# A helical minibinder against a DNA primase/polymerase domain protein

The surface this binder covers is a patch of β-strands bordered by loops. The strands offer small and medium hydrophobic side chains, a histidine and some accessible backbone, while the loops add a phenylalanine, prolines and glycines, with a few charged residues nearby. It belongs to a DNA primase/polymerase bifunctional N-terminal domain-containing protein.

Target sequence: MSVSRARRWMQSSTLQVRLVAAGEWWDAVRVPLTLGNKALEHLGDRTGAVIKDGFGSCLYWLIRPGTAADWNLAQVKVLGPGSHVAVPPLHRVTGPGLYWQVPPSRDREWTSAALLHTALRTSLSPETRPHEPESRPHEMRPTP

Starting 68-residue minibinder: MSLKGKLKKLKRKLKILKKVVKKEIKIIKKFVKEAEKEGDEEEIKILIERLTVIIIQDLLNIVHNVLN

A model of the two together, with the target as the first chain:
């Protein structure tokens, strides 16, 4: 059985970082490292592949193409068709430099755009530590 | 869009590119200084690889935005 189309972009024998066009196999979401680390914490095991730029202090998430085109989140840059992304070799999972914070796996090459958006939005809010009830609406009987 | 409008857009994109390059130079200066202090020639080679690729990445993105 041939490798899926999503995995063909990873089949390189090169040992060096290479530029891959976004838009065909995935789009990328670039975020500053502080924000991205919080989002990683929120996502936990649900994250897909993540590239880290150790020198530039940012993370890149891979997502299904076209699923973040209308995002408007502070500090977040969506890299879709027309953009290129520096991709480390699959075996490079430690720094320094560009490496896979979370390597792509057969079952989790991308992160759900909806889950990533929620994780990033939650991470941008200063009071996003888990809250139980923030406030309850007037339940029984509203009064003016 | 007029040629004048496209030129104004290009000038703005070039200013953005200048800022990106300046930031990348600051990263190089910081980490080369640290690597030289520790004698870490391998880190310097990796930093140069990263710089080269990231500058090209940003150039391609800006050129694409100008041409479209």
């Amino acid at each position: 059985m041939s490798v899926s189309r999503a995995r063909r972009w990873m089949q390189s024998s090169t040992l060096q970082v290479r530029l891959v066009a976004a838009g065909e196999w995935w789009d990328a979401v670039r975020v500053p490292l502080t924000l991205g680390n919080k989002a990683l914490e929120h996502l936990g095991d649900r994250t897909g592949a993540v590239i880290k730029d150790g020198f530039g202090s940012c993370l890149y998430w891979l997502i299904r193409p076209g699923t973040a085109a209308d995002w408007n989140l502070a500090q977040v840059k969506v890299l879709g068709p027309g953009s290129h992304v520096a991709v480390p070799p699959l075996h490079r999972v430690t720094g320094p430099g560009l490496y896979w914070q979370v390597p792509p796996s057969r079952d989790r090459e991308w992160t759900s755009a909806a889950l990533l958006h929620t994780a990033l939005r939650t991470s941008l809010s200063p009071e996003t530590r888990p809250h139980e009830p923030e406030s309850r609406p007037h339940e029984m009987r509203p009064t003016p | 869009m007029s040629l004048k409008g496209k030129l104004k857009k290009l000038k703005r994109k070039l200013k953005i590119l200048k800022k990106v390059v300046k930031k990348e130079i600051k990263i190089i200066k910081k980490f080369v200084k640290e690597a030289e202090k520790e004698g870490d020639e391998e880190e310097i080679k990796i930093l140069i690889e990263r710089l080269t690729v990231i500058i090209i990445q940003d150039l391609l993105n800006i050129v694409h935005n100008v041409l479209n």

All the structures and binding outcomes here come from computation, and none has been measured.

At the start, the binder's helix 2 lies across the patch, running from I46 against target P96 to H64 against target G82. Its E43, L47 and R50 join I27 and F31 of helix 1 around target F55. Each design is made from the running best and compared with it.

## I27→Y + E43→W

With I27→Y + E43→W in place, the target is predicted to be engaged far worse than by the starting design. Both original side chains touch target F55, one from each helix, and the variant has no reliable placement. The aromatic rings may crowd that phenylalanine, though neither can be blamed alone.

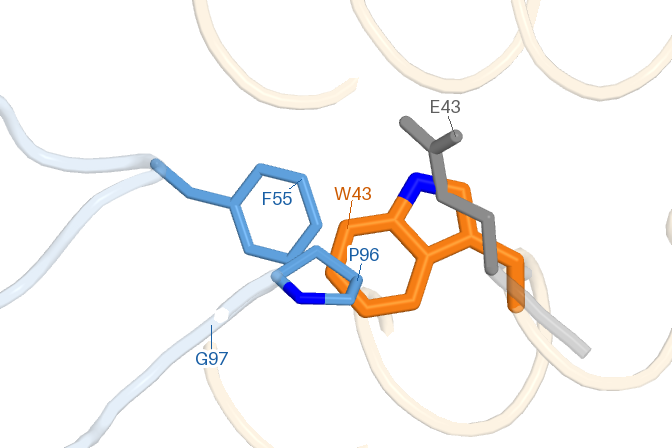
E43→W laid onto the earlier pose, with the old side chain gray, the new one orange, and target F55, P96 and G97 blue. The close-ups each come from a single predicted structure, whose polar contacts are dashed; the description keeps to bonds found in a majority of the models.

## I28→L

Once I28→L is introduced, binding is expected to decrease relative to the running best. I28, in helix 1, makes no consistent contact with the target, yet the leucine variant cannot be docked with confidence. The contacts do not explain the loss.

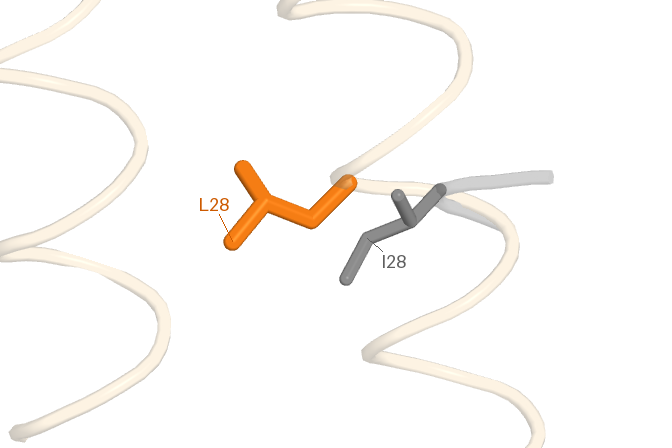
I28→L, with no target residue near enough to draw.

## R50→Q

Scoring R50→Q suggests poorer binding to the target. From helix 2, R50 forms a salt bridge with target D53 and lies against target F55 and L98. The glutamine variant has no dependable pose, so in this background the charge pair may help locate the binder.

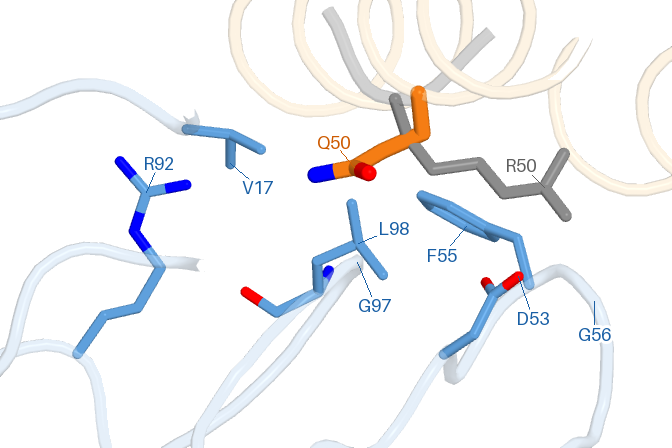
R50→Q overlaid on the earlier pose, among target residues including D53, F55, R92 and L98.

## H64→T

Due to H64→T, the modelled interaction is severely undermined. H64 rests on target G82 near the end of helix 2, and with threonine the binder's position becomes uncertain. A flat ring suits the exposed backbone of a glycine, which a short, branched side chain may fail to reach.

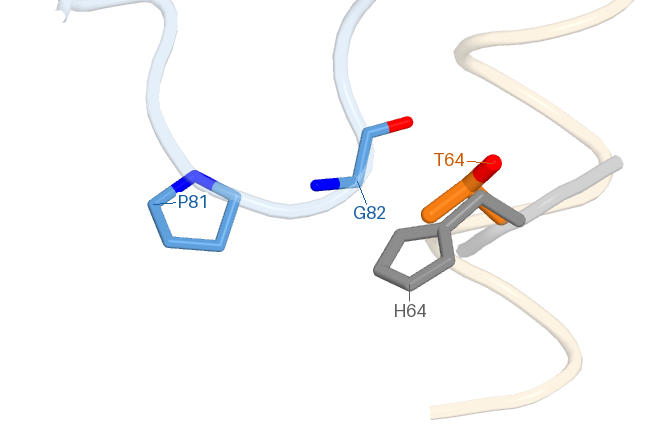
H64→T on the earlier pose, beside target P81 and G82.

## Q57→A + N65→E

With Q57→A + N65→E in helix 2, predicted engagement is far better than for the running best. Q57 touches target L19, H84 and V85 and hydrogen-bonds to target Y60 and the A86 backbone, whereas alanine touches only H84. N65 has no regular partner, but E65 forms a salt bridge with target K77 and meets target P144.

Elsewhere, target R92 trades binder E49 for E43, target P96 trades I46 for F31, I46 reaches target P89, and I56 leaves target L19. Alanine may let the helix settle while glutamate secures its end, but their contributions cannot be separated. Both replacements are carried forward.

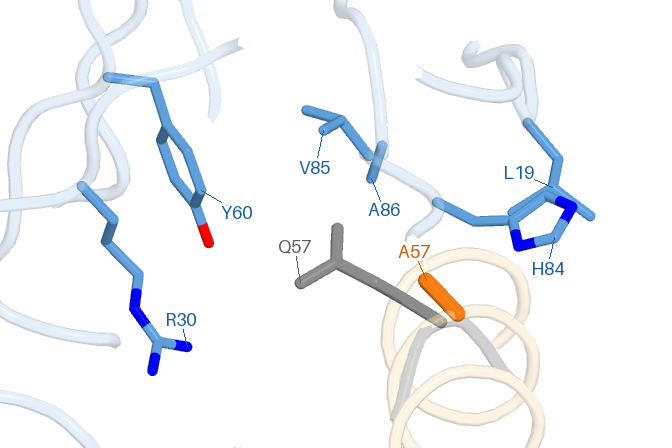
Q57→A with target L19, R30, Y60, H84, V85 and A86.

## E24→Q

For the E24→Q variant, binding is expected to fall far below the new running best. E24, in helix 1, pairs with R141 in the target's C-terminal tail, while glutamine lies against target F55 instead. The binder shifts, and its R50 loses target D53 and approaches the like-charged target R92. Removing the acid seems to unsettle charge pairing well beyond its own position.

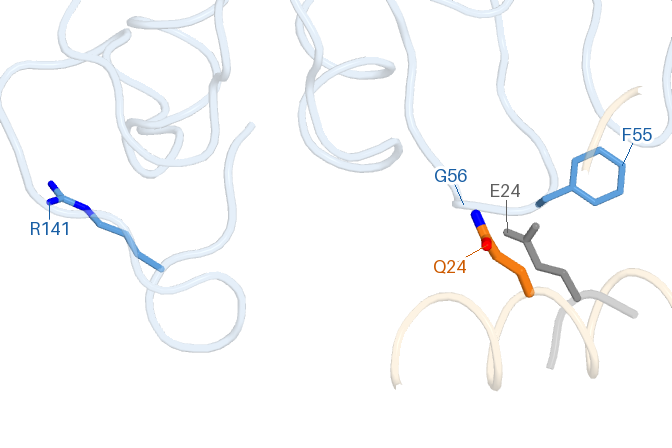
E24→Q with target F55, G56 and R141.

## D58→Q

Modelling D58→Q suggests much poorer binding. D58 forms a salt bridge from helix 2 to the same target R141, and glutamine finds no lasting partner. Binder E49 also loses its hydrogen bond to the target V17 backbone, and R50 again nears target R92. Polarity without the negative charge appears insufficient here.

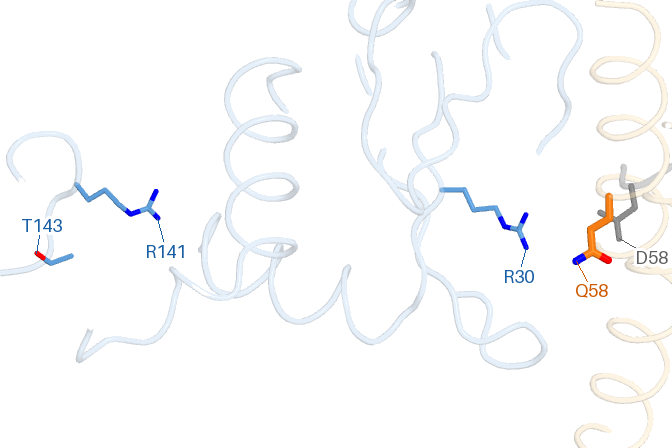
D58→Q with target R30, R141 and T143.

## E24→Q + D58→R

Due to E24→Q + D58→R, the predicted interaction is greatly weakened. Neither position now pairs with target R141. Q24 hydrogen-bonds to target D53 and touches F55 and G56, while R58 comes up against target R30, and binder F31 leaves target F55. Repulsion between the arginines may contribute, although E24→Q is already very costly alone.

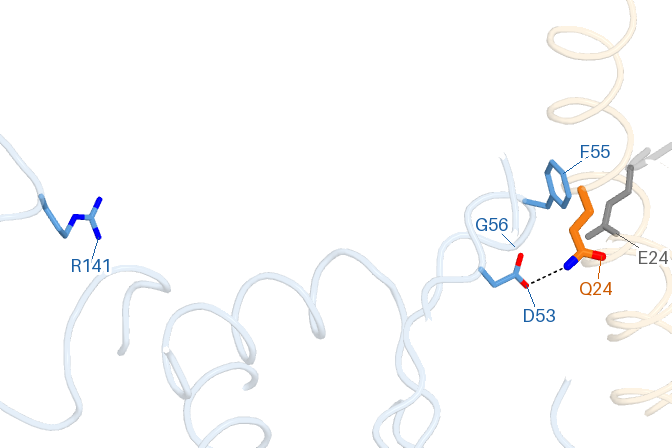
E24→Q in the double variant, with target D53, F55, G56 and R141.

## I27→V

With I27→V in place, computed engagement is far worse than for the running best. Valine still touches target F55, but the binder moves: I46 leaves target P89 and R92, and E49 loses the target V17 backbone. Keeping a shorter side chain against the ring may pull helix 2 out of position.

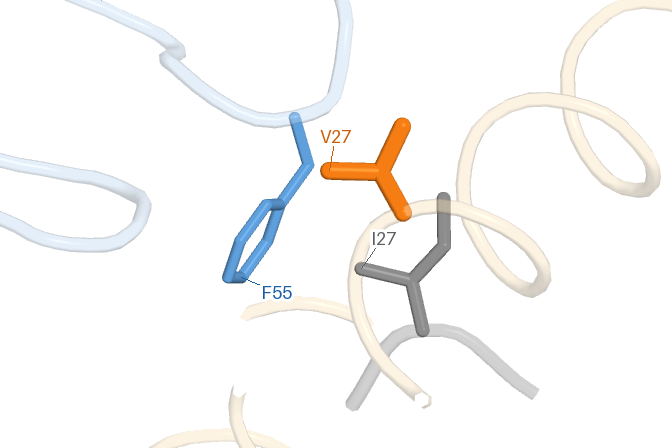
I27→V against target F55.

## V53→L

Once V53→L is considered, binding is expected to stay about level with the running best. In the middle of helix 2, valine contacts target V17, L19 and A86, while leucine contacts V17 and R18. The exchange of packing looks roughly even, and the running best keeps valine.

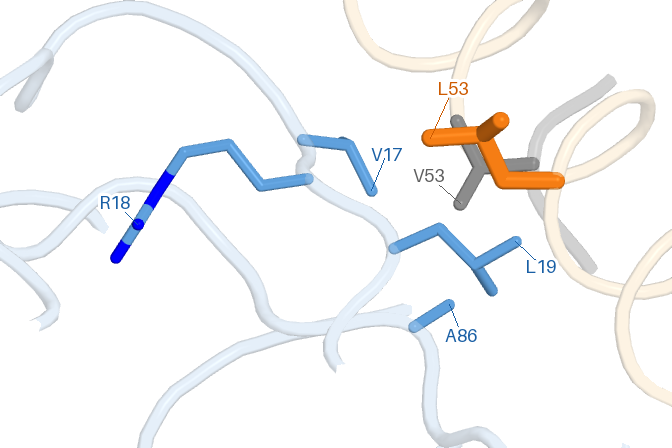
V53→L with target V17, R18, L19 and A86.

## I16→R

Scoring I16→R suggests better binding. I16, in helix 1, touches target P142, whereas arginine has no persistent target contact, and binder E42 newly reaches target L15. Arginine may suit a mostly exposed position, but the contacts offer no clear explanation. R16 joins A57 and E65 in the running best.

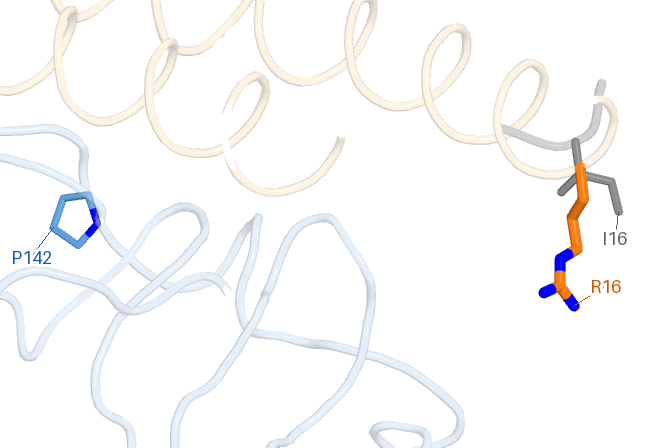
I16→R near target P142.

## I27→E + N61→L

Owing to I27→E + N61→L, the modelled interaction is badly undermined, and no trustworthy pose emerges. Glutamate puts a charge where I27 meets target F55. In helix 2, N61 touches target S83 and hydrogen-bonds to the H84 backbone, a bond that a leucine side chain cannot make. Either replacement could account for the loss.

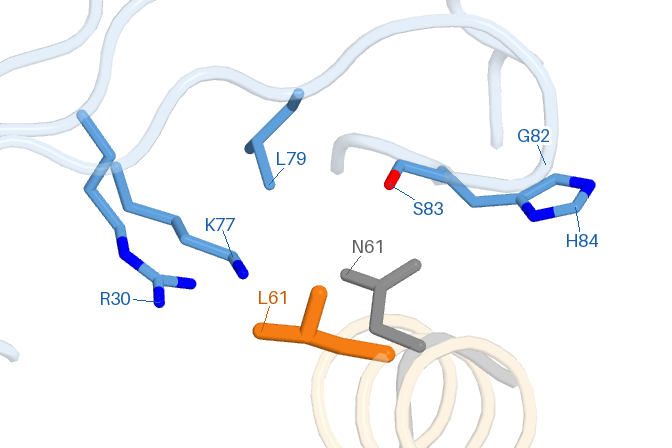
N61→L superposed on the earlier pose, with target residues including G82, S83 and H84.

## L60→Y

With L60→Y, the target is predicted to be held far less well than by the running best. Leucine rests on target H84 from helix 2. Tyrosine keeps that contact and adds target L19, while binder E42 loses target L15. The ring may be too bulky or polar for this spot, though the contacts alone do not explain so large a drop.

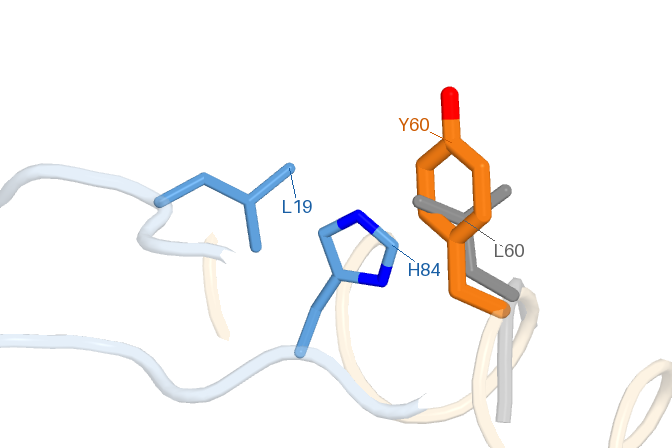
L60→Y beside target L19 and H84.

## I27→L + E43→H

In the I27→L + E43→H variant, binding is expected to decrease sharply. Leucine stays on target F55, but histidine gives up E43's salt bridge with target R92 and touches P96 instead. Binder R50 gains target G97, and E42 loses target L15. The missing charge pair is a plausible cause, although the altered branching at 27 may matter too.

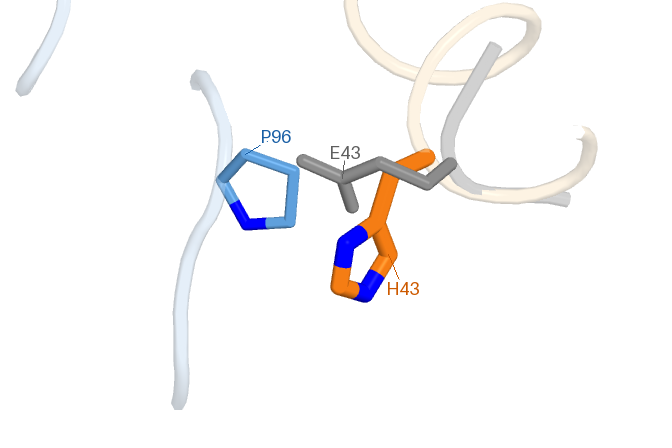
E43→H near target P96, with the old binder laid onto the new pose.

## E43→K

Evaluating E43→K suggests much poorer predicted binding. Lysine puts a positive charge where glutamate pairs with target R92, and the binder can no longer be placed reliably. Attraction presumably becomes repulsion, consistent with the poor showing of the tryptophan and histidine designs, which also remove this acid.

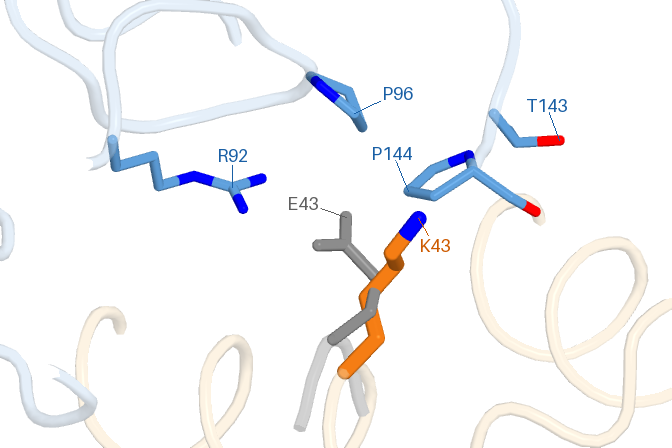
E43→K on the earlier pose, with target R92, P96, T143 and P144.

## L47→F + L60→T

Due to L47→F + L60→T, the computed interaction is strongly undermined. These helix 2 leucines rest on target F55 and H84 respectively, and without them the pose is unresolved. Phenylalanine may crowd the first site, or threonine may cover too little of the second; this design cannot distinguish the two.

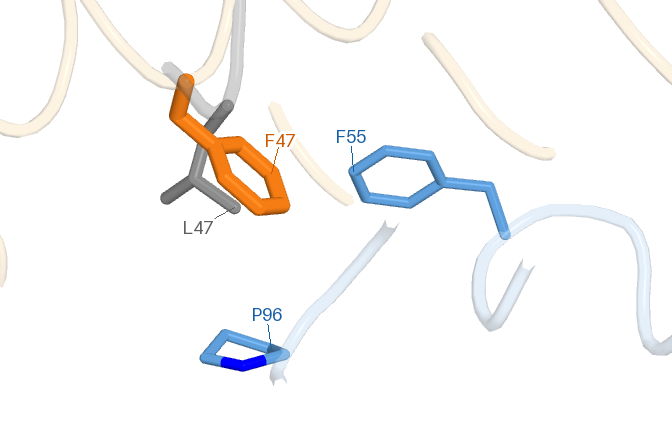
L47→F with target F55 and P96.

## R50→Q

With R50→Q now made alongside R16, A57 and E65, the target is predicted to be engaged better than by the running best. Glutamine gives up the salt bridge with target D53, keeps F55 and L98, and adds V17 and a hydrogen bond to the L98 backbone. The binder shifts, bringing F31 onto target G54 and G97 and moving I46 from target R92 to Q16, while E42 leaves target L15.

The same replacement is unfavorable in the starting design, so its value depends on the background. The intervening replacements may permit a seating in which glutamine reaches the target backbone. Q50 is carried forward.

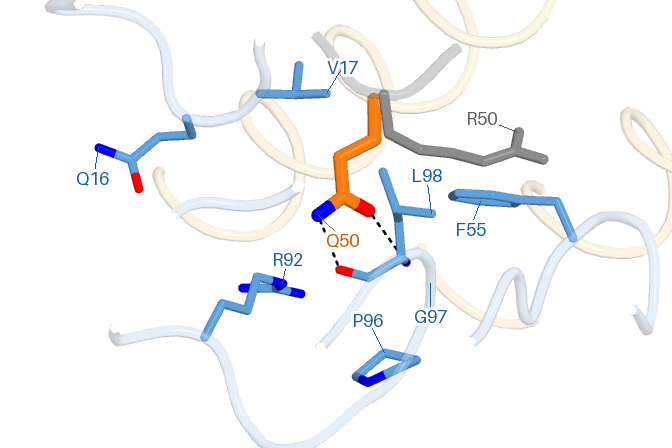
R50→Q among target Q16, V17, F55, R92, P96, G97 and L98.

## L60→H

Once L60→H is introduced, binding is expected to drop far below the running best. Leucine lies against target H84, and the histidine variant has no convincing placement. Together with the tyrosine and threonine designs, this points to a preference for a wholly nonpolar, aliphatic side chain.

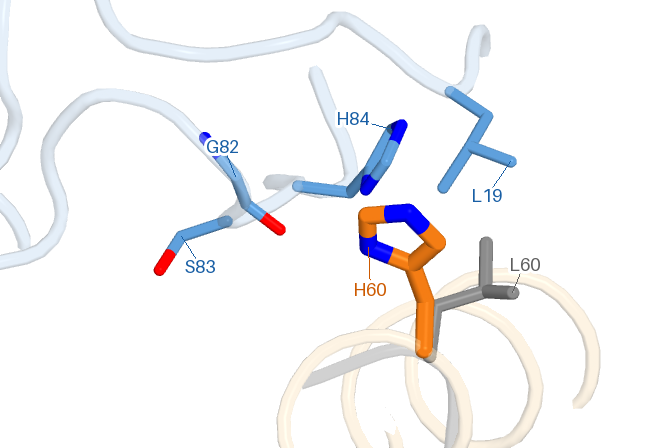
L60→H overlaid on the earlier pose, with target L19, G82, S83 and H84.

## I16→R + R50→Q + Q57→A + N65→E

The best design overall carries these four replacements. It is predicted to bind far better than the start, and its interface is modelled with confidence.

Final sequence: MSLKGKLKKLKRKLKRLKKVVKKEIKIIKKFVKEAEKEGDEEEIKILIEQLTVIIIADLLNIVHEVLN

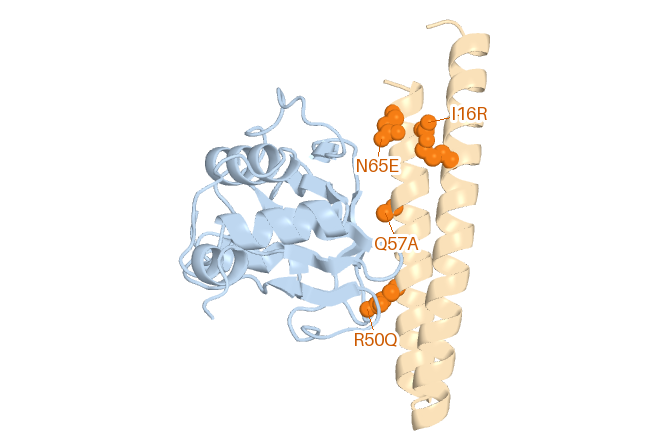
The whole final complex, with the target pale blue, the binder pale orange and the side chains that differ from the start as orange spheres.

## What this target wants from a binder

The predictions favor a closely fitted hydrophobic cradle for target F55, built from binder I27, I28, F31, L47, L51 and I54. Shape seems to matter as much as hydrophobicity, since even valine at 27 or leucine at 28 fares worse. Along the target's strands, position 53 accepts valine or leucine, and 60 does best as leucine against target H84. Alanine at 57 is favored in combination with glutamate at 65, which pairs with target K77.

Polar side chains are favored where they can reach target backbone: binder Q50 at L98, N61 at H84, H64 at P81 and E49 at Q16. Glutamine at 50 helps only in the later background. Position 43 calls for an acid facing target R92. The acids at 24 and 58 are also favored where tested, although their pairing with target R141 is absent from the final interface.

The changes to avoid are removing or reversing those charges, shortening I27, exchanging H64 for threonine, and putting a polar ring at 60.